The target is a 2'-5' RNA ligase from Micromonosporaceae: MSSAEGAGDGPDELEYIRSDWNRYRQLDRLVDHWQRPGWSAGRRSYHWIVRFDNRPTVQQLAARCQARLGHLNTLDLAPVESLHMTLQRVSFTDEITSSQALAVAAVATERCAAMRPFTATVGPLTGSANSVHLSVGPHRPFHLLRHAVVAATAHVRGTEAVPGHAATFDPHVSIAYNRRPTAAKPVIDQVATVRSLSPVTVQVDAISLVELRRDGHSYIWRQIMAVPLAGQG

The starting design is an 84-residue minibinder: MSEKEKKDEKDIKLYMLMIKVIMNNLKEQTDGELLVKGLEIVRELLEEVAKISPDKKKAAKELKKYVDKLIEVFEKALEEEAKK

Co-folded model of the target and the binder:
């Protein structure tokens, strides 16, 4: 008998873990993360993120994973002081005004006001063609958050101004980035040995609009506004 | 209602929402440069409300005076912090 796939937070909520790993372990080649369109030295971007730089259990898990990856010289480790999940890039700061960015934030705040805080699971380790990262779930609440911030940006700027609005969104927390094209197998094999580290749980009660820039081969960001998930039971 | 009046009503609603959200967030803002920038945007929004809303014009101008004073206070605080 074929079970229907879960429509919510049921038993299939962990499918993202298997799916994340299956996609990653099939890769032949990894790419240079730092060769992304639009980025240049000093350029800044408005991003919607969930912060993990203030979550000791997530930071400890990330650090333990990074310790097992440190000998791979093709990875740039993300500072645990900057851990985050990107929900959606709004735009580069030179493409909109501060007032437009705050209008987006105001609409997003209104949309998030009815959303309740929720518990997320962070881990196990996996990756993509350009990064090594922790899977995050359940997906539904994060997809609702992303939908809200995409809708807020579209409200202010129109749908076509939203970067990657049609792209697949897979919640994750990057802990390392590939610094150059390379064969995937050595990195995937090492990641496989780290997947036994137990995931951790964390409460998500806010999202943040930040100004993010590259600092060498890392990201740093400054919070412009915190938007609480203010829903009540 | 004219098309201009419909646009003005929509703009006033957005500006008032922005003012509310920005001011509420500034209560917890710890970055002085972002705090001043946020207040400057609130000042601009109040000026726009005063231009297009006859019934909110007086209140907007009064609030702008307080926002101007706050900007002055925080700019001075930023100057003192920069000397450290």
């Amino acid at each position: 008998m074929s079970s229907a796939e879960g429509a919510g937070d049921g038993p299939d909520e962990l499918e993202y873990i298997r799916s994340d790993w299956n996609r990653y372990r099939q890769l032949d080649r990894l790419v240079d993360h730092w060769q992304r369109p639009g980025w240049s030295a000093g350029r800044r971007s408005y991003h919607w993120i969930v912060r993990f730089d203030n979550r000791p259990t997530v930071q400890q898990l990330a650090a333990r994973c990074q310790a097992r990856l440190g000998h791979l010289n093709t990875l740039d480790l993300a500072p645990v002081e900057s851990l985050h999940m990107t929900l959606q890039r709004v735009s580069f700061t030179d493409e909109i005004t501060s007032s437009q960015a705050l209008a987006v934030a105001a609409v997003a705040t209104e949309r998030c006001a009815a959303m309740r805080p929720f518990t997320a699971t962070v881990g196990p380790l996996t990756g993509s063609a350009n990064s090594v990262h922790l899977s995050v779930g359940p997906h539904r609440p994060f997809h609702l958050l992303r939908h809200a911030v995409v809708a807020a940006t579209a409200h202010v700027r129109g749908t076509e101004a939203v970067p990657g609005h049609a792209a697949t969104f897979d919640p994750h927390v990057s802990i390392a980035y590939n610094r150059r094209p390379t064969a995937a197998k050595p990195v995937i094999d090492q990641v496989a040995t780290v997947r036994s580290l137990s995931p951790v749980t964390v409460q998500v009660d806010a999202i943040s609009l930040v100004e993010l820039r590259r600092d060498g081969h890392s990201y740093i960001w400054r919070q412009i506004m915190a938007v609480p998930l203010a829903g009540q039971g | 209602m004219s098309e201009k009046e419909k646009k003005d009503e929509k703009d006033i609603k957005l500006y008032m929402l922005m003012i509310k959200v920005i001011m509420n967030n500034l209560k917890e803002q710890t970055d002085g440069e972002l705090l001043v920038k946020g207040l400057e945007i609130v000042r601009e929004l109040l000026e726009e409300v005063a231009k297009i809303s006859p019934d909110k014009k007086k209140a907007a101008k009064e609030l702008k005076k307080y926002v101007d004073k706050l900007i002055e206070v925080f700019e001075k605080a930023l100057e003192e912090e920069a000397k450290k």

The site combines a helical stretch of the target, from S98 to E110, with strands carrying Y46, E211 and R222 to P228. Initially, binder helix 1 lies against target L102, A103, A106, T109 and M225, while helix 2 reaches S98, L102 and R222. All structures and binding outcomes here are computed, with no measurements behind them. Every substitution is in the binder.

## Design 1: M18V

What happens when M18V shortens a side chain on helix 1?

Prediction: The calculation disfavors it. Methionine rests against target L102, A103 and A106, a reach that valine probably lacks, though the variant has no reliable pose to confirm this.

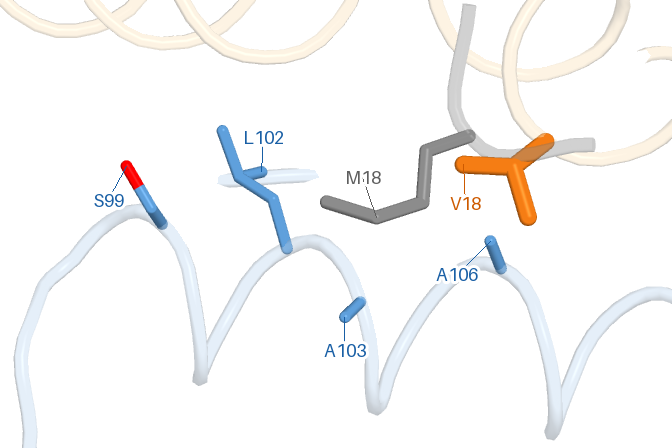
M18V near target L102, A103 and A106, with the old side chain gray, the new one orange and target residues blue. In every panel, a dashed line is a polar contact in that particular model; the text counts only contacts that most of the models share.

## Design 2: I41L

Does swapping isomers on helix 2, with I41L, matter?

Prediction: This design underperforms the start in silico. Isoleucine contacts target S98 and L102; the leucine variant cannot be placed confidently, leaving the cause unclear.

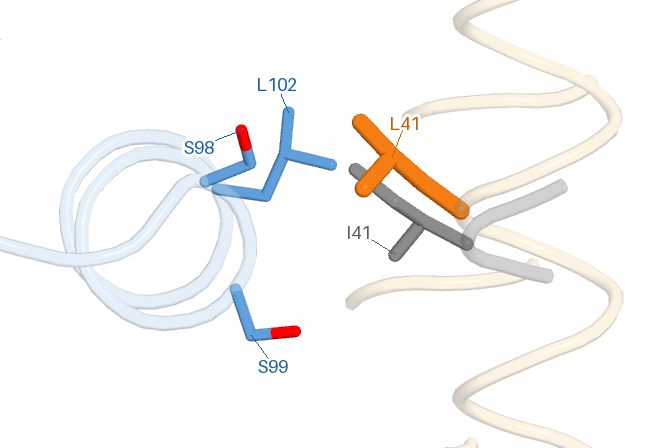
I41L beside target S98, S99 and L102.

## Design 3: E33W

How does E33W, an aromatic in place of an acid on helix 2, fare?

Prediction: Binding is predicted to weaken greatly. Glutamate forms a salt bridge with target R222, which tryptophan cannot do. That loss may be why no dependable pose emerges.

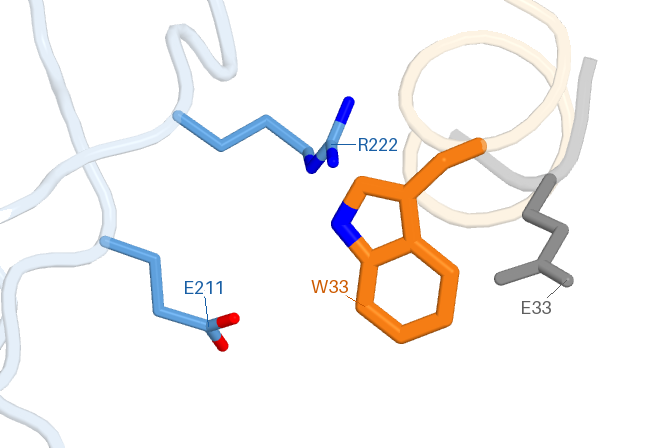
E33W with target E211 and R222.

## Design 4: L17W

What does the added bulk of L17W do on helix 1?

Prediction: It is strongly disfavored by the calculation. Leucine sits against target A106, where an indole ring may be too large; the variant's placement is uncertain.

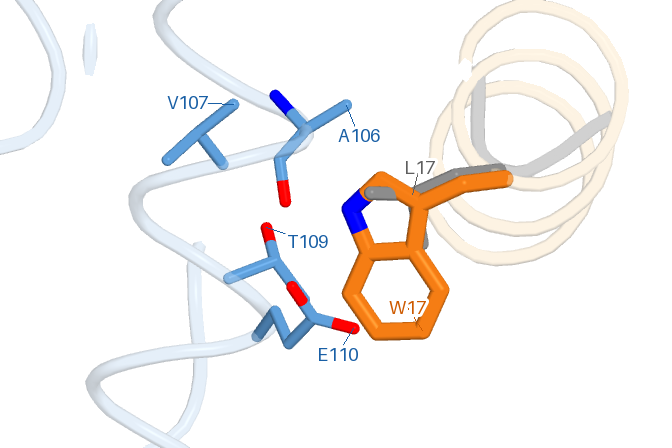
L17W overlaid on the earlier pose, near target A106, V107, T109 and E110.

## Design 5: L14S

What if L14S puts a small polar residue on helix 1?

Prediction: It underperforms in silico. Leucine only grazes target V107, so contacts hardly explain why the pose becomes unreliable. Serine may make the helix less stable.

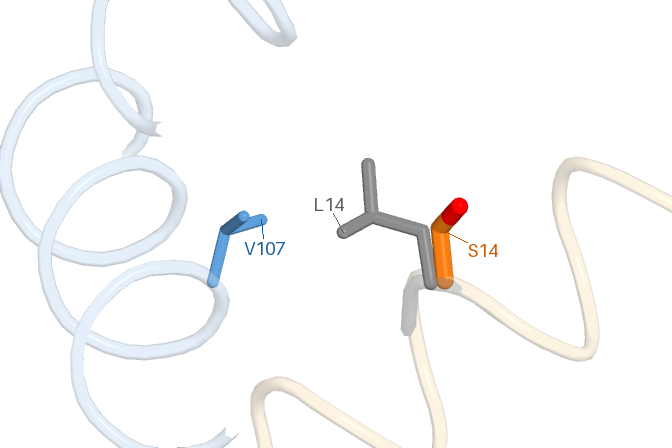
L14S overlaid on the earlier pose, beside target V107.

## Design 6: L17M

How does the flexible side chain of L17M compare?

Prediction: Computed binding is essentially unchanged. Methionine keeps the contact with target A106 and adds V107 and E110, to no evident benefit. The starting design remains the running best.

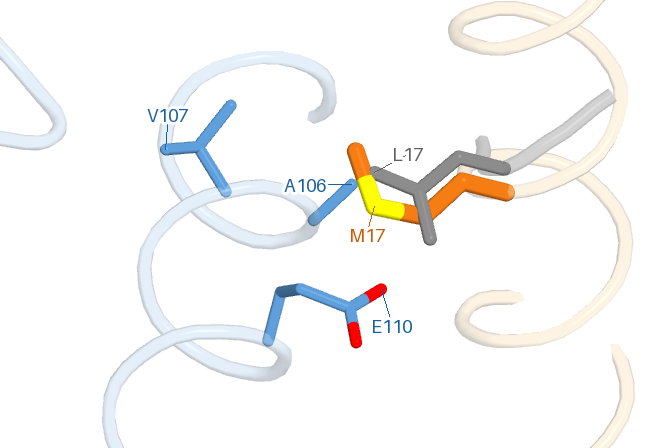
L17M with target A106, V107 and E110.

## Design 7: V21Y

What follows when V21Y places a ring on helix 1?

Prediction: It is predicted to strengthen binding and becomes the running best. Valine touches target A106, T109 and M225; tyrosine gives up A106 and extends to V227 and P228, plausibly covering more of the nonpolar strand surface.

The pose also shifts. Binder K10 gains a salt bridge with target E110, and binder L14 settles against A106 and T109. Meanwhile, binder L17 leaves target A106, and binder M18 leaves L102 and A103.

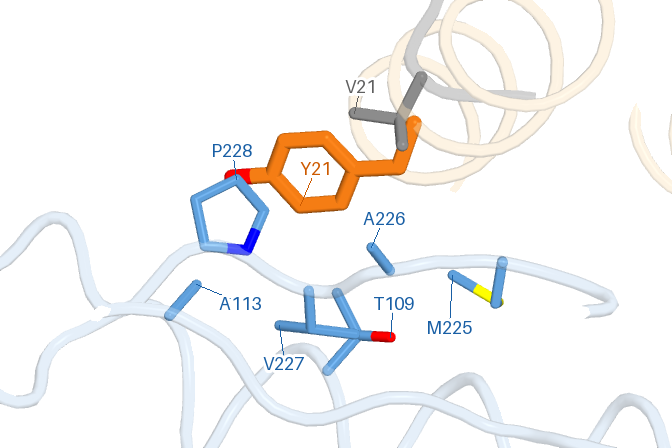
V21Y near target T109, M225, V227 and P228, with the old binder overlaid on the new pose.

## Design 8: L17F

With binder Y21 in place, what does L17F do?

Prediction: The calculation strongly disfavors it. Leucine now only brushes target T109 and A113, yet phenylalanine leaves the binder without a convincing pose. A rigid ring may fit this edge poorly.

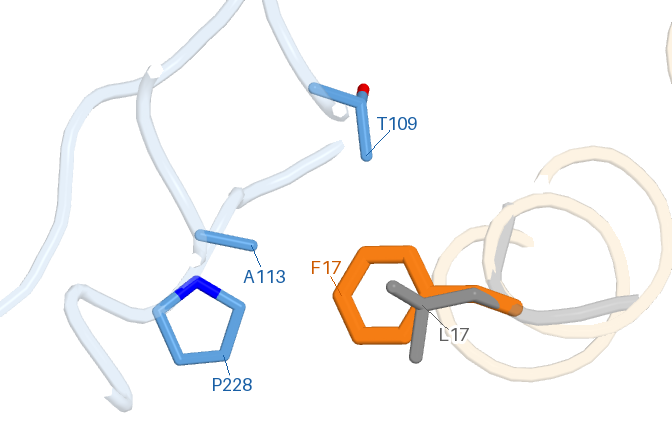
L17F overlaid on the earlier pose, near target T109, A113 and P228.

## Design 9: K37R

Does K37R, which keeps the positive charge on helix 2, change anything?

Prediction: It is predicted to weaken binding. Lysine hydrogen-bonds to target Y46, pairs with E211 and lies against I224. Arginine retains only E211 among these partners and approaches target R44, where like charges probably repel. Binder E44 also loses a hydrogen bond to target S99.

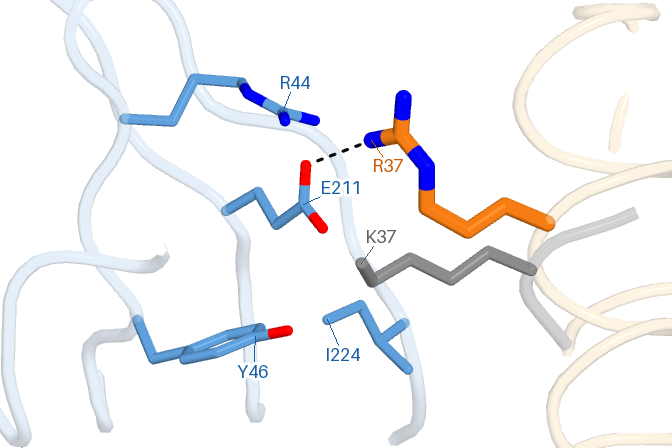
K37R among target R44, Y46, E211 and I224.

## Design 10: M18I

What is the effect of a branched side chain from M18I?

Prediction: This design underperforms the running best in silico. Isoleucine keeps target A106 and T109 but trades A105 for M225, while binder E44 loses contact with target L102. As with valine, branching near the backbone may suit this position less than a long, flexible chain.

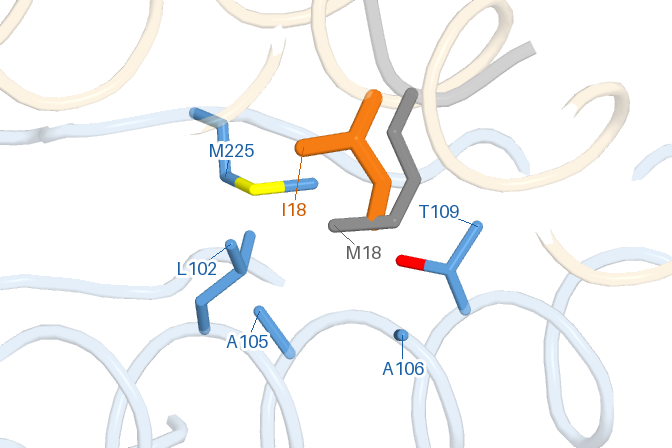
M18I with target A105, A106, T109 and M225.

## Design 11: E48K

What comes of reversing a charge on helix 2 with E48K?

Prediction: The calculation favors it, making V21Y+E48K the running best. Glutamate has no consistent target contact, and lysine only skims target L102. The contacts do not explain the gain, though longer-range electrostatics might.

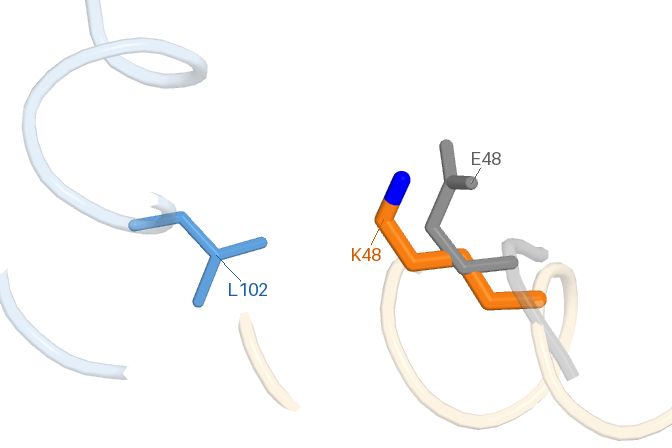
E48K near target L102.

## Design 12: L17F

How does L17F fare on top of V21Y+E48K?

Prediction: It underperforms by a wide margin in silico. Leucine's light touch on target T109 and A113 again gives way to an uncertain pose, so the charge reversal brings no rescue.

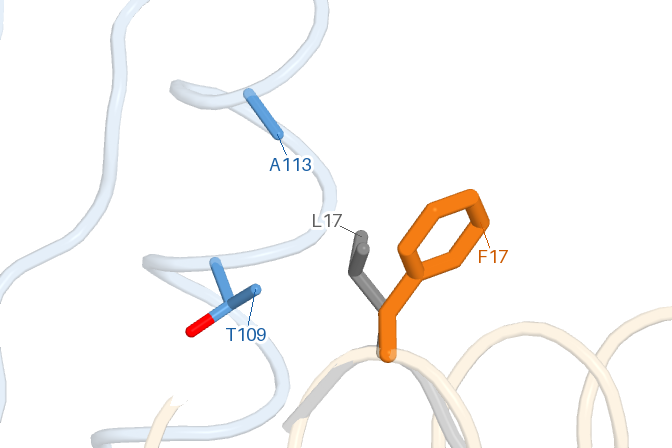
L17F overlaid on the earlier pose, beside target T109 and A113.

## Design 13: Y21W

What happens when Y21W enlarges the aromatic side chain?

Prediction: Binding is predicted to weaken sharply. Tyrosine nestles against target T109, M225, V227 and P228, whereas tryptophan yields no trustworthy pose. Shape appears to matter here more than sheer size.

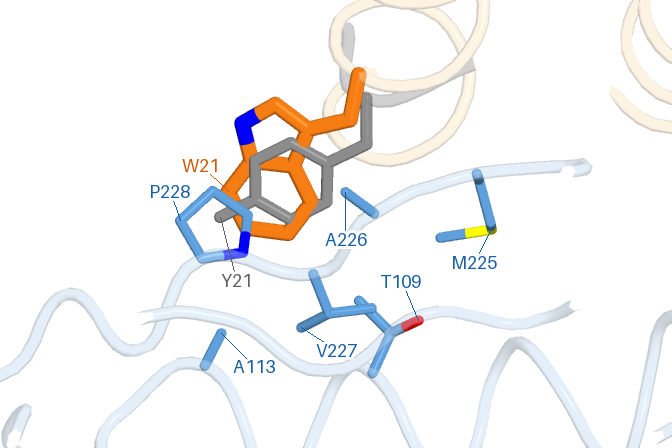
Y21W with target T109, M225, V227 and P228.

## Design 14: E44Y

How does E44Y, a phenol in place of an acid on helix 2, compare?

Prediction: It is disfavored by the calculation. Tyrosine keeps the contact with target L102 and hydrogen-bonds to S99, while binder I41 closes in on L102. These added contacts leave the outcome unexplained.

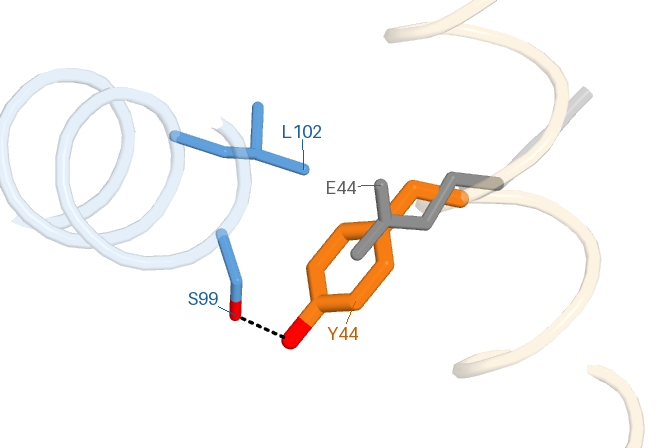
E44Y beside target S99 and L102.

## Design 15: I41L

What does I41L do in the V21Y+E48K background?

Prediction: It outperforms the running best in silico, and V21Y+I41L+E48K is carried forward. Isoleucine now only grazes target L102 and I224, whereas leucine packs against L102. Binder M18 trades target T109 for L102 and M225, binder K10 adds packing against target E110, and binder D31 loses packing against target R222.

The same substitution is disfavored in design 2. The pose shift that comes with V21Y may change which isomer fits, although a role for E48K cannot be excluded.

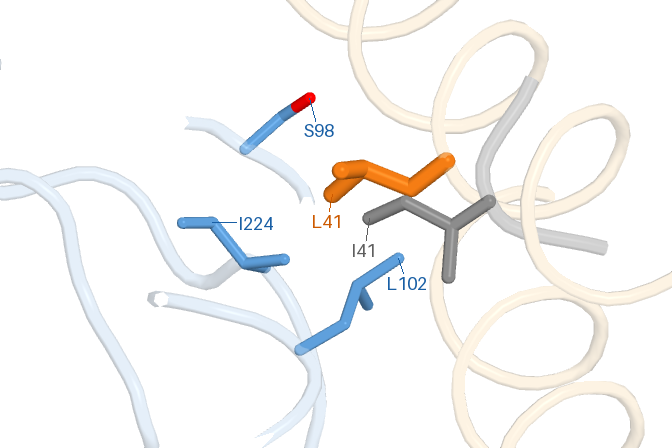
I41L with target S98, L102 and I224.

## Design 16: L17F

And what of L17F alongside V21Y+I41L+E48K?

Prediction: The calculation heavily disfavors it. Leucine makes only glancing contact with target T109, and the variant has no credible pose. Since tryptophan also fares poorly and methionine is neutral in the starting design, aromatic bulk is a plausible cause.

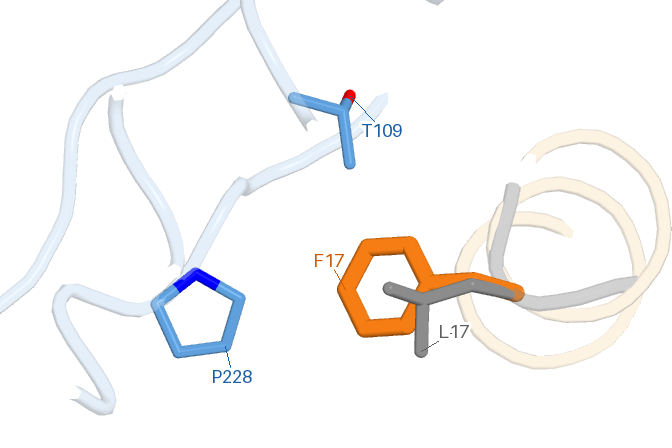
L17F overlaid on the earlier pose, near target T109 and P228.

## Design 17: Y21V

What if Y21V restores the original residue?

Prediction: The reversal is predicted to weaken binding greatly. No reliable pose remains, and valine is probably too short to span target T109, M225, V227 and P228 as tyrosine does. Binder L41 and K48 do not compensate.

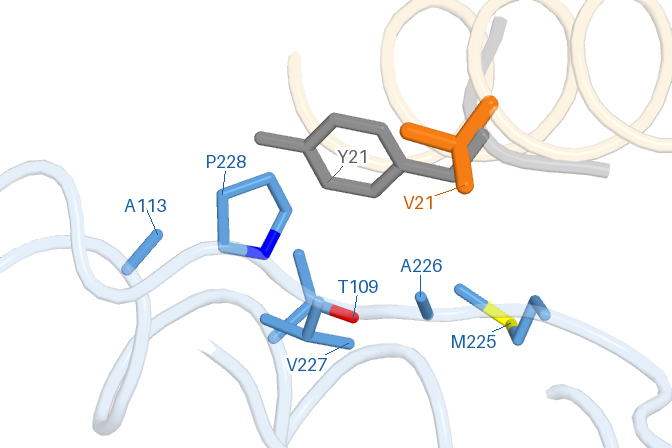
Y21V overlaid on the earlier pose, with target T109, M225, V227 and P228.

## Design 18: I22W

How does the interface respond to I22W on helix 1?

Prediction: This design underperforms badly in silico. Tryptophan keeps target M225 and adds I224, and binder M18, Q29 and D31 gain contacts with target T109, Q223 and R222, respectively. However, binder N25 loses its packing and backbone hydrogen bond with target Q223, and M18 leaves target L102. The ring may disturb interactions worth more than those it creates.

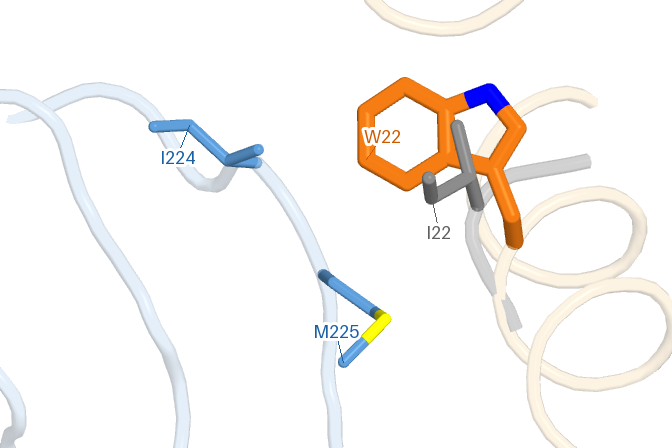
I22W beside target I224 and M225.

## The overall best design

V21Y+I41L+E48K far outperforms the starting design in silico, and its interface is predicted with confidence.

Its sequence is: MSEKEKKDEKDIKLYMLMIKYIMNNLKEQTDGELLVKGLELVRELLEKVAKISPDKKKAAKELKKYVDKLIEVFEKALEEEAKK

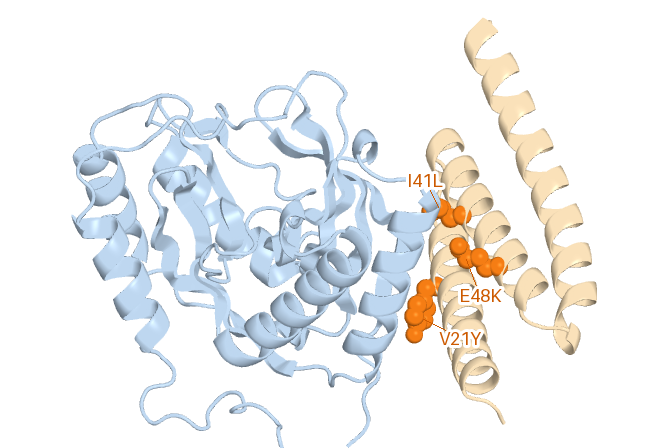
The final complex, with the target pale blue, the binder pale orange and the side chains of V21Y+I41L+E48K as orange spheres.

## What does this target want from a binder?

On binder helix 1, the predictions favor tyrosine at 21, spanning target T109, M225, V227 and P228, and a flexible methionine at 18, against target L102, A105, A106 and M225. Binder L14 and I22 supply aliphatic packing, while N25 hydrogen-bonds to the target backbone at Q223 and I224.

On helix 2, they favor leucine at 41 once Y21 and K48 are present; it joins binder L45 against target L102. Binder E44 hydrogen-bonds to target S98 and S99, and binder K48 to S99. Complementary charges complete the modelled interface: binder K10, D31 and K37 pair with target E110, R222 and E211, respectively.

The predictions argue against aromatics at binder positions 17 and 44, tryptophan at 21, 22 or 33, a return to valine at 21, valine or isoleucine at 18, serine at 14 and arginine at 37. Extra contacts alone are a poor guide to predicted binding, and a disfavored substitution can be worth revisiting once the pose has moved.